Interviewer: The target is an acetyltransferase from Lactobacillaceae, with the sequence: MMGVELMVEREIQIRELTRQDDPLIKEIVQSVLKEYHDDLPGTAYYDPELGELSKYYAAPSRKYWVVTINDQVVGGCGVAQFDDLGTAEVQKLYLLPQTRGLGIGKRLVQLSETTARELGYSSLYIETLSNMSEALILYEHLGFVKLSHSKSGTQHNACDVWLEKKI

The starting minibinder is: NLTKEELKALFAFVQSEQEKFDDASAVEYAKIESDEEKAAFRKSYMKVYFTFNAMKRIIKKLEQ

The predicted pose of the binder on its target:
């Protein structure tokens, strides 16, 4: 019997990062940064843990999710401790262009917030670049507030937008 | 009354013990296969993590 090909649906899954995802996530992070011309020193492009994110996020205080569409990895997002004052940080939220308009970024930020709250953090912090306009719109709609300065003298010193949400 | 030197030494000790705890926790966490057990481990770990952070904050306040 020749099967009728059903309307192709996008199967979107969010799952924890595995070692097999590491090269794909590195490629995605670097590709998105290149798209915005942000493949610069002081951005995530040169982070030493890039390429081995599964190792970095194996700690109990950290978590990273990947997103797949039809089993293809299309991006991810993580959360980790930021300081010893109860701040968690949203880290390495990067999504390929085919994910735009699907609400995936919102789901990842909300998942990061839920996770951080469950772990007992009191606030959630983001560093990003002003030319990443879709992300900035999302963060403000989710209740993040822009700060006047960085909360760190971090390795990401090319970032020029800092946001925080009390949780 | 503790001196600034004593407070700095105490801070360094707390930091060292936190690092030992973090290292040991990572080893135990890596052995866990169940998502439910990982979540329970993380909750327990974070209680100790916040206790270490509170100790360091107290020491920094006493140095001021």
């Amino acid at each position: 019997m020749m099967g009728v090909e059903l309307m192709v649906e996008r199967e979107i899954q969010i799952r924890e990062l595995t070692r097999q995802d590491d090269p794909l996530i590195k490629e995605i992070v670097q590709s998105v940064l290149k798209e915005y011309h942000d493949d610069l020193p002081g951005t995530a492009y040169y982070d030493p843990e890039l390429g081995e994110l599964s190792k970095y996020y194996a700690a109990p205080s950290r978590k990273y999710w990947v997103v797949t569409i039809n089993d293809q990895v299309v991006g991810g997002c993580g959360v980790a401790q930021f300081d010893d004052l109860g701040t968690a940080e949203v880290q390495k939220l990067y999504l390929l262009p085919q994910t735009r308009g699907l609400g995936i970024g919102k789901r990842l930020v909300q998942l990061s917030e839920t996770t951080a709250r469950e772990l007992g953090y009191s606030s959630l912090y983001i560093e990003t670049l002003s030319n990443m306009s879709e992300a900035l719109i999302l963060y403000e709609h989710l209740g993040f507030v822009k700060l006047s300065h960085s909360k760190s003298g971090t390795q990401h010193n090319a970032c020029d937008v800092w946001l925080e949400k009390k949780i | 009354n503790l001196t600034k030197e004593e407070l700095k030494a105490l801070f360094a000790f707390v930091q060292s013990e936190q690092e030992k705890f973090d290292d040991a926790s990572a080893v135990e966490y890596a052995k866990i296969e169940s998502d439910e057990e990982k979540a329970a481990f993380r909750k327990s770990y974070m209680k100790v993590y916040f206790t270490f952070n509170a100790m360091k904050r107290i020491i920094k306040k006493l140095e001021q």

Designer: Every structure and binding outcome here comes from prediction rather than measurement.

Interviewer: Is the binder's K38R variant better, worse, or the same as the starting design at binding the target?

Designer: About the same, by prediction. The lysine on the binder's second helix only grazes target E16, while arginine forms a salt bridge with it. That added charge pair brings no clear benefit, so the starting design remains the baseline.

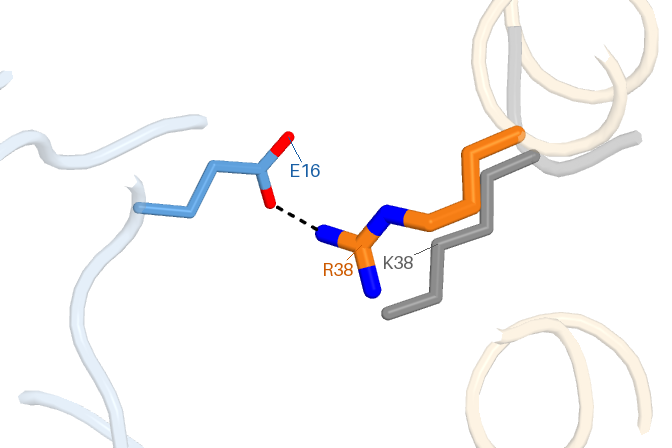
K38R is shown near target E16, with the old side chain in gray, the new one in orange and the target in blue. These views use one predicted model apiece and draw its polar contacts as dashes; only those that persist from model to model count as bonds in the text.

Interviewer: Does the binder bind better with Y45H?

Designer: Yes, it is predicted to bind better. Tyrosine rests against P60 and S61 in a target loop, whereas histidine keeps only P60. Elsewhere, binder D35 no longer sits close to the similarly charged target E16, and binder K56 settles against target D84, though binder Y49 loses its hydrogen bond to target Q81. The smaller ring may let the helix seat more comfortably. Y45H joins the baseline.

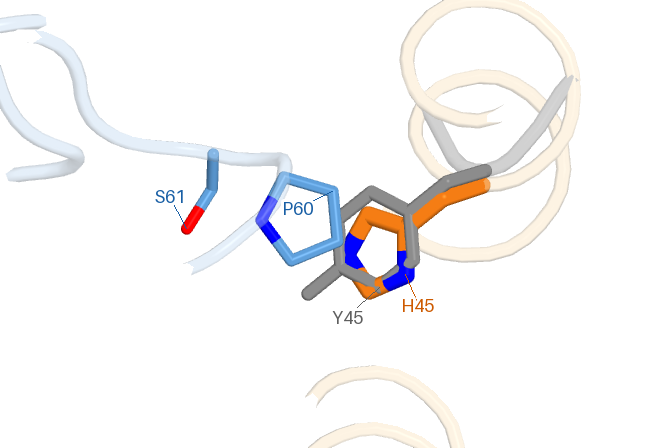
Y45H is shown with target P60 and S61.

Interviewer: Is H45N, at the same position, deleterious to binding?

Designer: Yes, the prediction is deleterious. Histidine lies against target P60, but the asparagine design cannot be placed on the target with confidence. Perhaps a small polar amide covers the proline less well than a ring does. H45 stays.

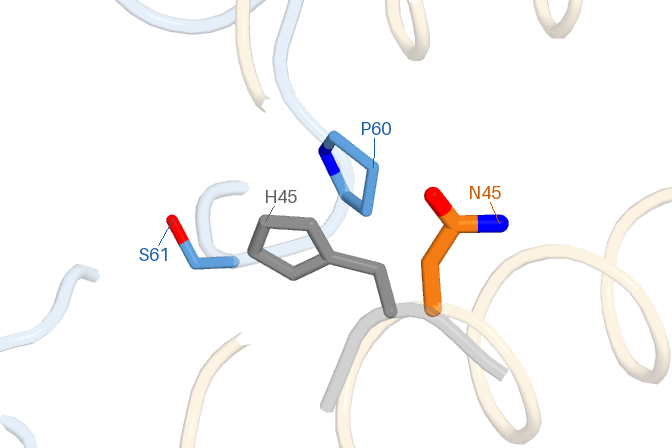
H45N is shown with target P60 and S61.

Interviewer: What is the predicted binding consequence of K56Y?

Designer: Decline. Tyrosine still touches target D84 but has no positive charge to keep the lysine's salt bridge. Binder Y29 also leaves target A59 and P60, and binder Y49 leaves target Q81. New polar contacts with target E16 apparently do not make up for these losses, and the baseline keeps K56.

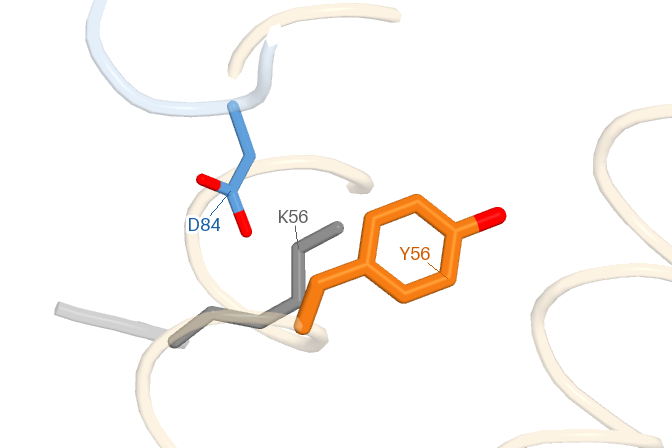
K56Y is shown beside target D84.

Interviewer: Does S25V reduce binding?

Designer: Yes, it reduces predicted binding. Serine, on the binder's first helix, just brushes target P60, and valine presses against it. Meanwhile, binder Y29 loses target A59 and P60, and binder R42 loses its hydrogen bond to that proline's backbone, with both now engaging target E16. The added bulk may push its neighbors off the loop, so S25 stays.

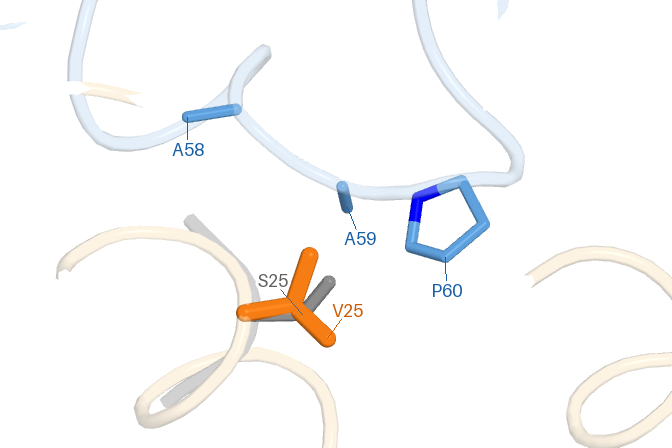
S25V is shown with target A58, A59 and P60, with the old binder laid onto the new pose.

Interviewer: How does Y29L compare with the baseline: better, worse, or the same?

Designer: Far better, in the prediction. Tyrosine spans target A58, A59 and P60, while leucine contacts only P60. Binder D22 now meets target A59 and hydrogen-bonds to both the backbone and side chain of target S61. A more compact hydrophobic residue plausibly lets the first helix settle against the loop. The gain comes despite some losses, including the salt bridge from binder K56 to target D84. Y29L is carried forward.

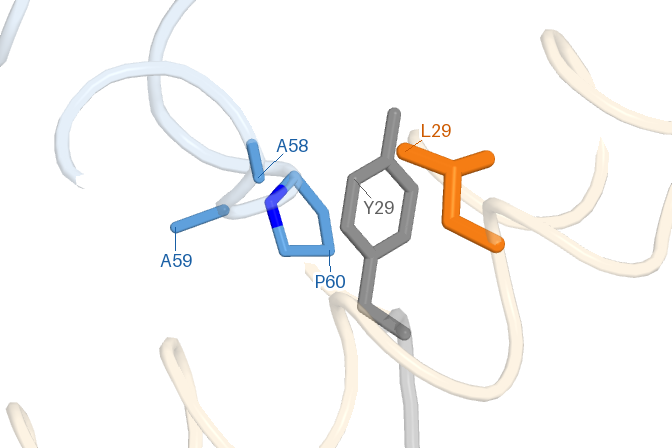
Y29L is shown with target A58, A59 and P60.

Interviewer: Does M46K make the binder bind better?

Designer: No, it is predicted to be far worse. Methionine nestles against target S61, L119 and Y121, and with lysine no reliable bound arrangement emerges. The likely cost is putting a charge against a largely nonpolar patch, where it would shed water with little compensation. M46 stays.

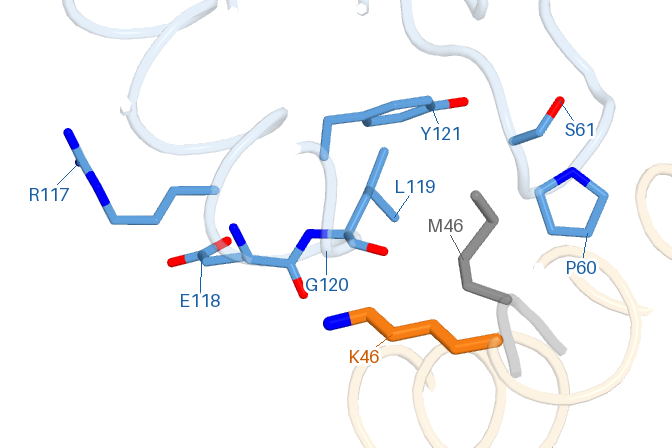
M46K is laid onto the earlier design's pose, with target residues including S61, L119 and Y121.

Interviewer: Is the combination H45T/Y49Q/F50L deleterious?

Designer: Yes, severely so in the model. Threonine keeps the histidine's contact with target P60. However, binder Y49 lies against target S61 and Q81, while glutamine scarcely reaches S61. Binder F50 covers target L119, G120 and Y121, while leucine finds no lasting contact. The hydrogen bonds from binder D22 to target S61 also disappear. Losing the broad aromatic surfaces probably matters, though no single mutation can be blamed. None is kept.

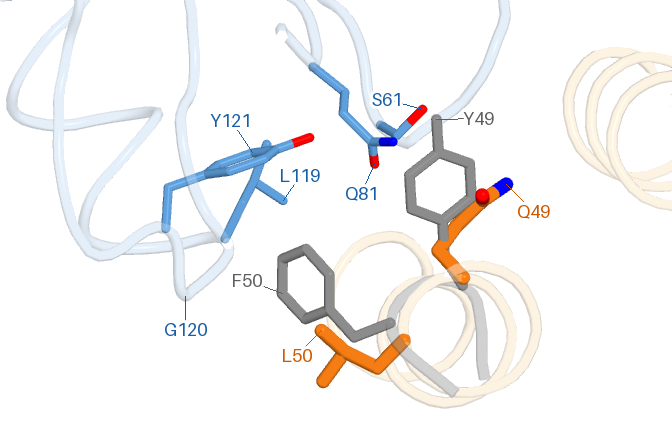
F50L and Y49Q are shown with target S61, Q81, L119, G120 and Y121.

Interviewer: What verdict describes the expected effect of S25G/S44D/R57V?

Designer: Improvement. Serine 25 contacts target P60 in this baseline, and glycine hardly does. Binder position 44 has no stable contact either way. Valine 57 stays against target D84 but gives up the arginine's hydrogen bond to its backbone and the contact with target L85. The salt bridge to target D84 passes from binder K60 to binder K56. Smaller side chains may ease the fit, but the contacts do not reveal which mutation helps. All three enter the baseline.

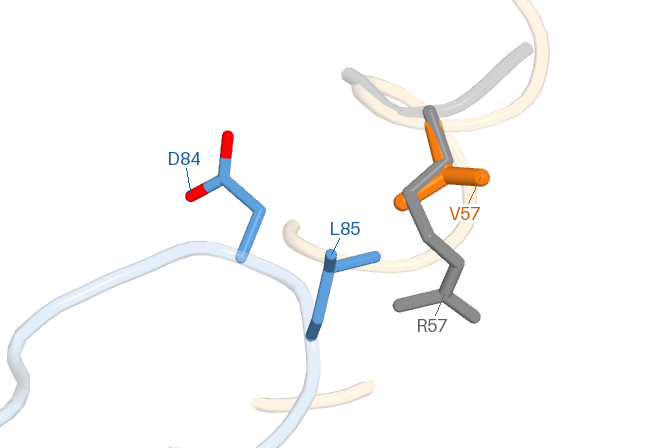
R57V is shown with target D84 and L85.

Interviewer: Does F11G/R42D/M46Q reduce binding?

Designer: Yes, predicted binding falls sharply, and the design has no trustworthy placement on the target. In the baseline, binder F11 only skims target D84. Binder R42 hydrogen-bonds to the backbone of target P60 and R62, and binder M46 lies on the target's L119 and Y121 patch. Aspartate cannot donate those bonds, glutamine is more polar than methionine, and glycine can destabilize a helix. Any of these could contribute, and the baseline is unchanged.

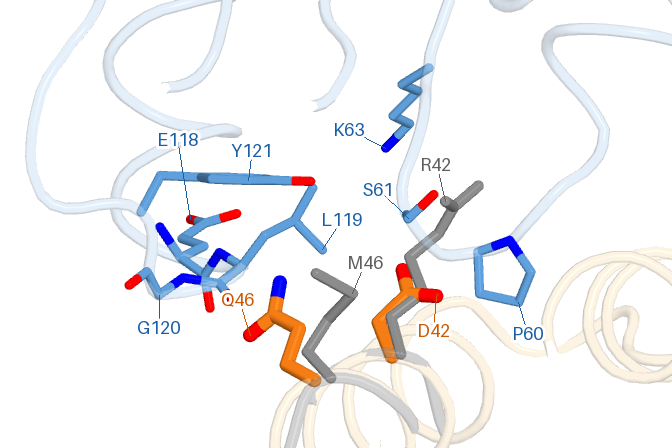
R42D and M46Q are laid onto the earlier design's pose, with target residues including P60, K63, L119 and Y121.

Interviewer: Is F41W better, worse, or the same as the baseline?

Designer: About the same, as modelled. Phenylalanine barely reaches target P60, and the larger tryptophan rests against it, while binder R42 loses contact with target K63. Extra coverage of the proline from this position seems to add little, so F41 stays.

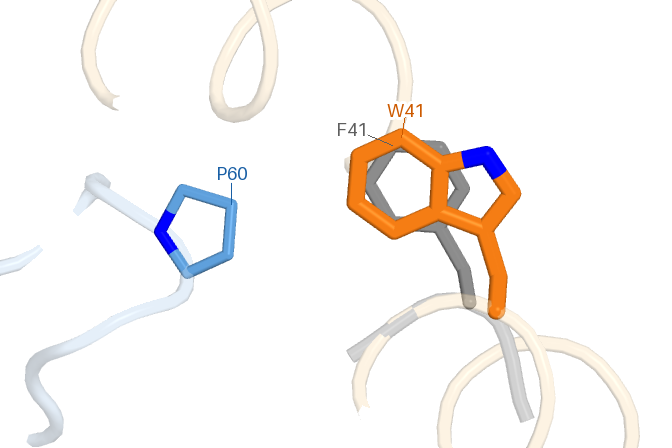
F41W is shown beside target P60.

Interviewer: Does the binder bind better with R42L?

Designer: No, predicted binding is about the same. Leucine keeps the arginine's packing against target P60 and L119. It loses the backbone hydrogen bonds and the contact with target K63, but also removes a positive charge from beside that lysine. These effects may cancel, or the arginine's nonpolar stem may be what counts most. The baseline retains R42.

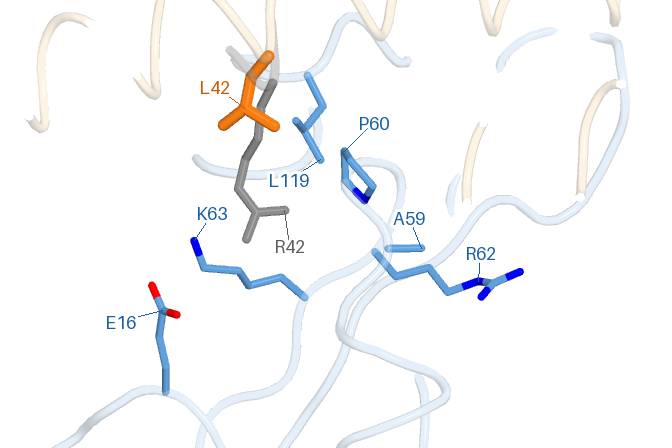
R42L is shown with target residues including P60, R62, K63 and L119.

Interviewer: Is D22S/Y49A/K56R deleterious to binding?

Designer: Yes, it is computed to be deleterious. Serine loses the aspartate's hydrogen bonds to target S61 and only brushes the loop. Alanine loses the tyrosine's packing against target S61 and Q81, along with its hydrogen bond to the latter. Arginine preserves the salt bridge to target D84, so the contacts point toward the first two mutations without separating them. The design is set aside.

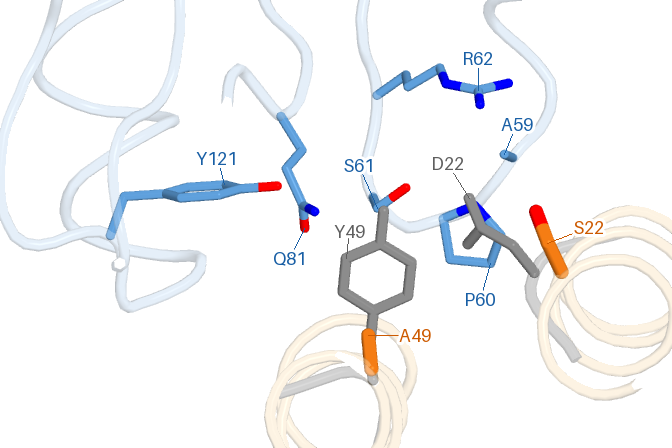
D22S and Y49A are shown with target residues including A59, P60, S61 and Q81.

Interviewer: What binding change is predicted for V57I?

Designer: None. Both side chains touch target D84, and the longer isoleucine also reaches target L85. That extra nonpolar contact leaves the design about level with the baseline, which keeps V57.

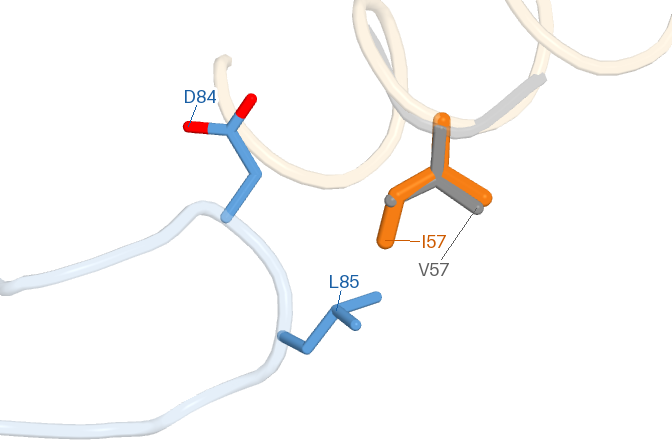
V57I is shown with target D84 and L85.

Interviewer: Does E19T/N53S/E63L reduce binding?

Designer: No, binding is expected to hold. Binder positions 19 and 63 make no persistent contact with the target before or after. At binder position 53, serine hydrogen-bonds to target Q81 and touches target D84 just as asparagine does, which suggests either small polar residue can serve. With no clear gain, these mutations are not carried forward.

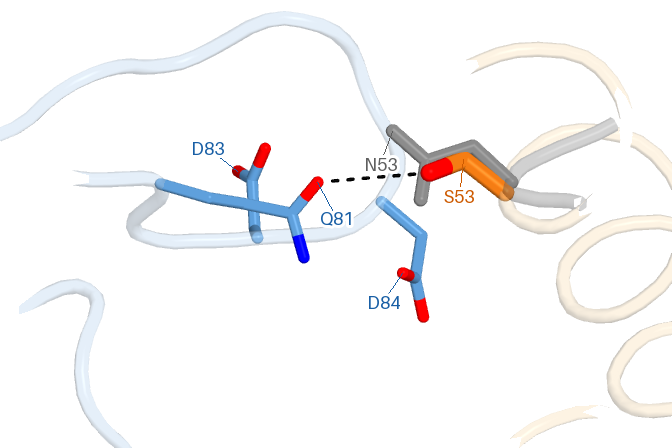
N53S is shown with target Q81, D83 and D84.

Interviewer: Is K56R alone better, worse, or the same as the baseline?

Designer: About the same, by prediction. Arginine, like lysine, lies against target D84 and forms a salt bridge with it. This supports the inference that the decline with D22S/Y49A/K56R comes from one or both of the other mutations. K56 stays.

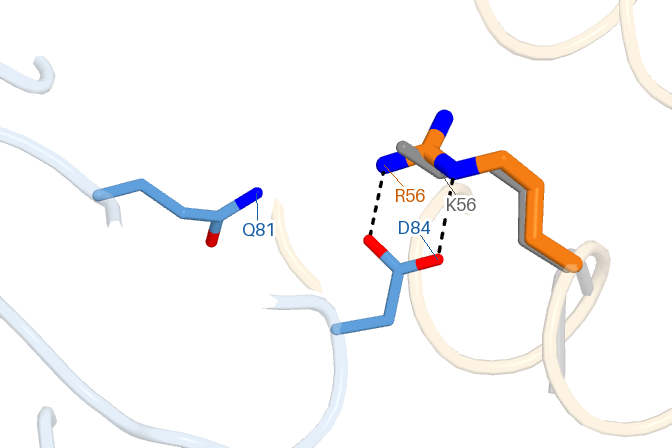
K56R is shown with target Q81 and D84.

Interviewer: Which design ranks best overall?

Designer: The one carrying S25G/Y29L/S44D/Y45H/R57V. It is predicted to bind far better than the start, with a confidently modelled interface. Its sequence is: NLTKEELKALFAFVQSEQEKFDDAGAVELAKIESDEEKAAFRKDHMKVYFTFNAMKVIIKKLEQ

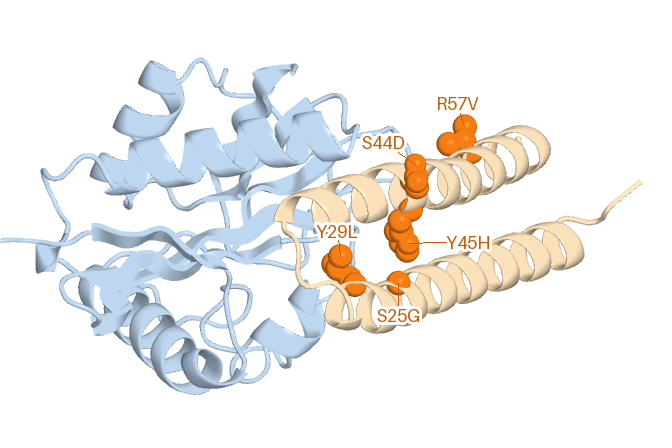
The whole final complex is shown with the target in pale blue, the binder in pale orange and the side chains that differ from the start as orange spheres.

Interviewer: What does this target want from a binder?

Designer: The predictions favor a close, uncrowded fit around the target loop holding P60 and S61. On the binder, that means a compact hydrophobic leucine at 29, histidine rather than tyrosine or asparagine at 45, and a small residue at 25. Binder D22 supplies hydrogen bonds to that loop, and either arginine or leucine serves at 42.

They also favor nonpolar cover for target L119, G120 and Y121, provided by binder M46 and F50, with binder Y49 spanning target S61 and Q81. The support for binder D22, Y49 and F50 comes from combined mutations, so their individual importance is less certain. Near target Q81 and D84, the binder is suited by a small polar residue at 53, lysine or arginine at 56, and valine or isoleucine at 57.

The changes to avoid in the binder are a charge like lysine's at 46, added bulk at 25, tyrosine at 56, and stripping the aromatic rings from 49 and 50. An extra contact alone, as at binder positions 38, 41 or 57, is no assurance of better predicted binding.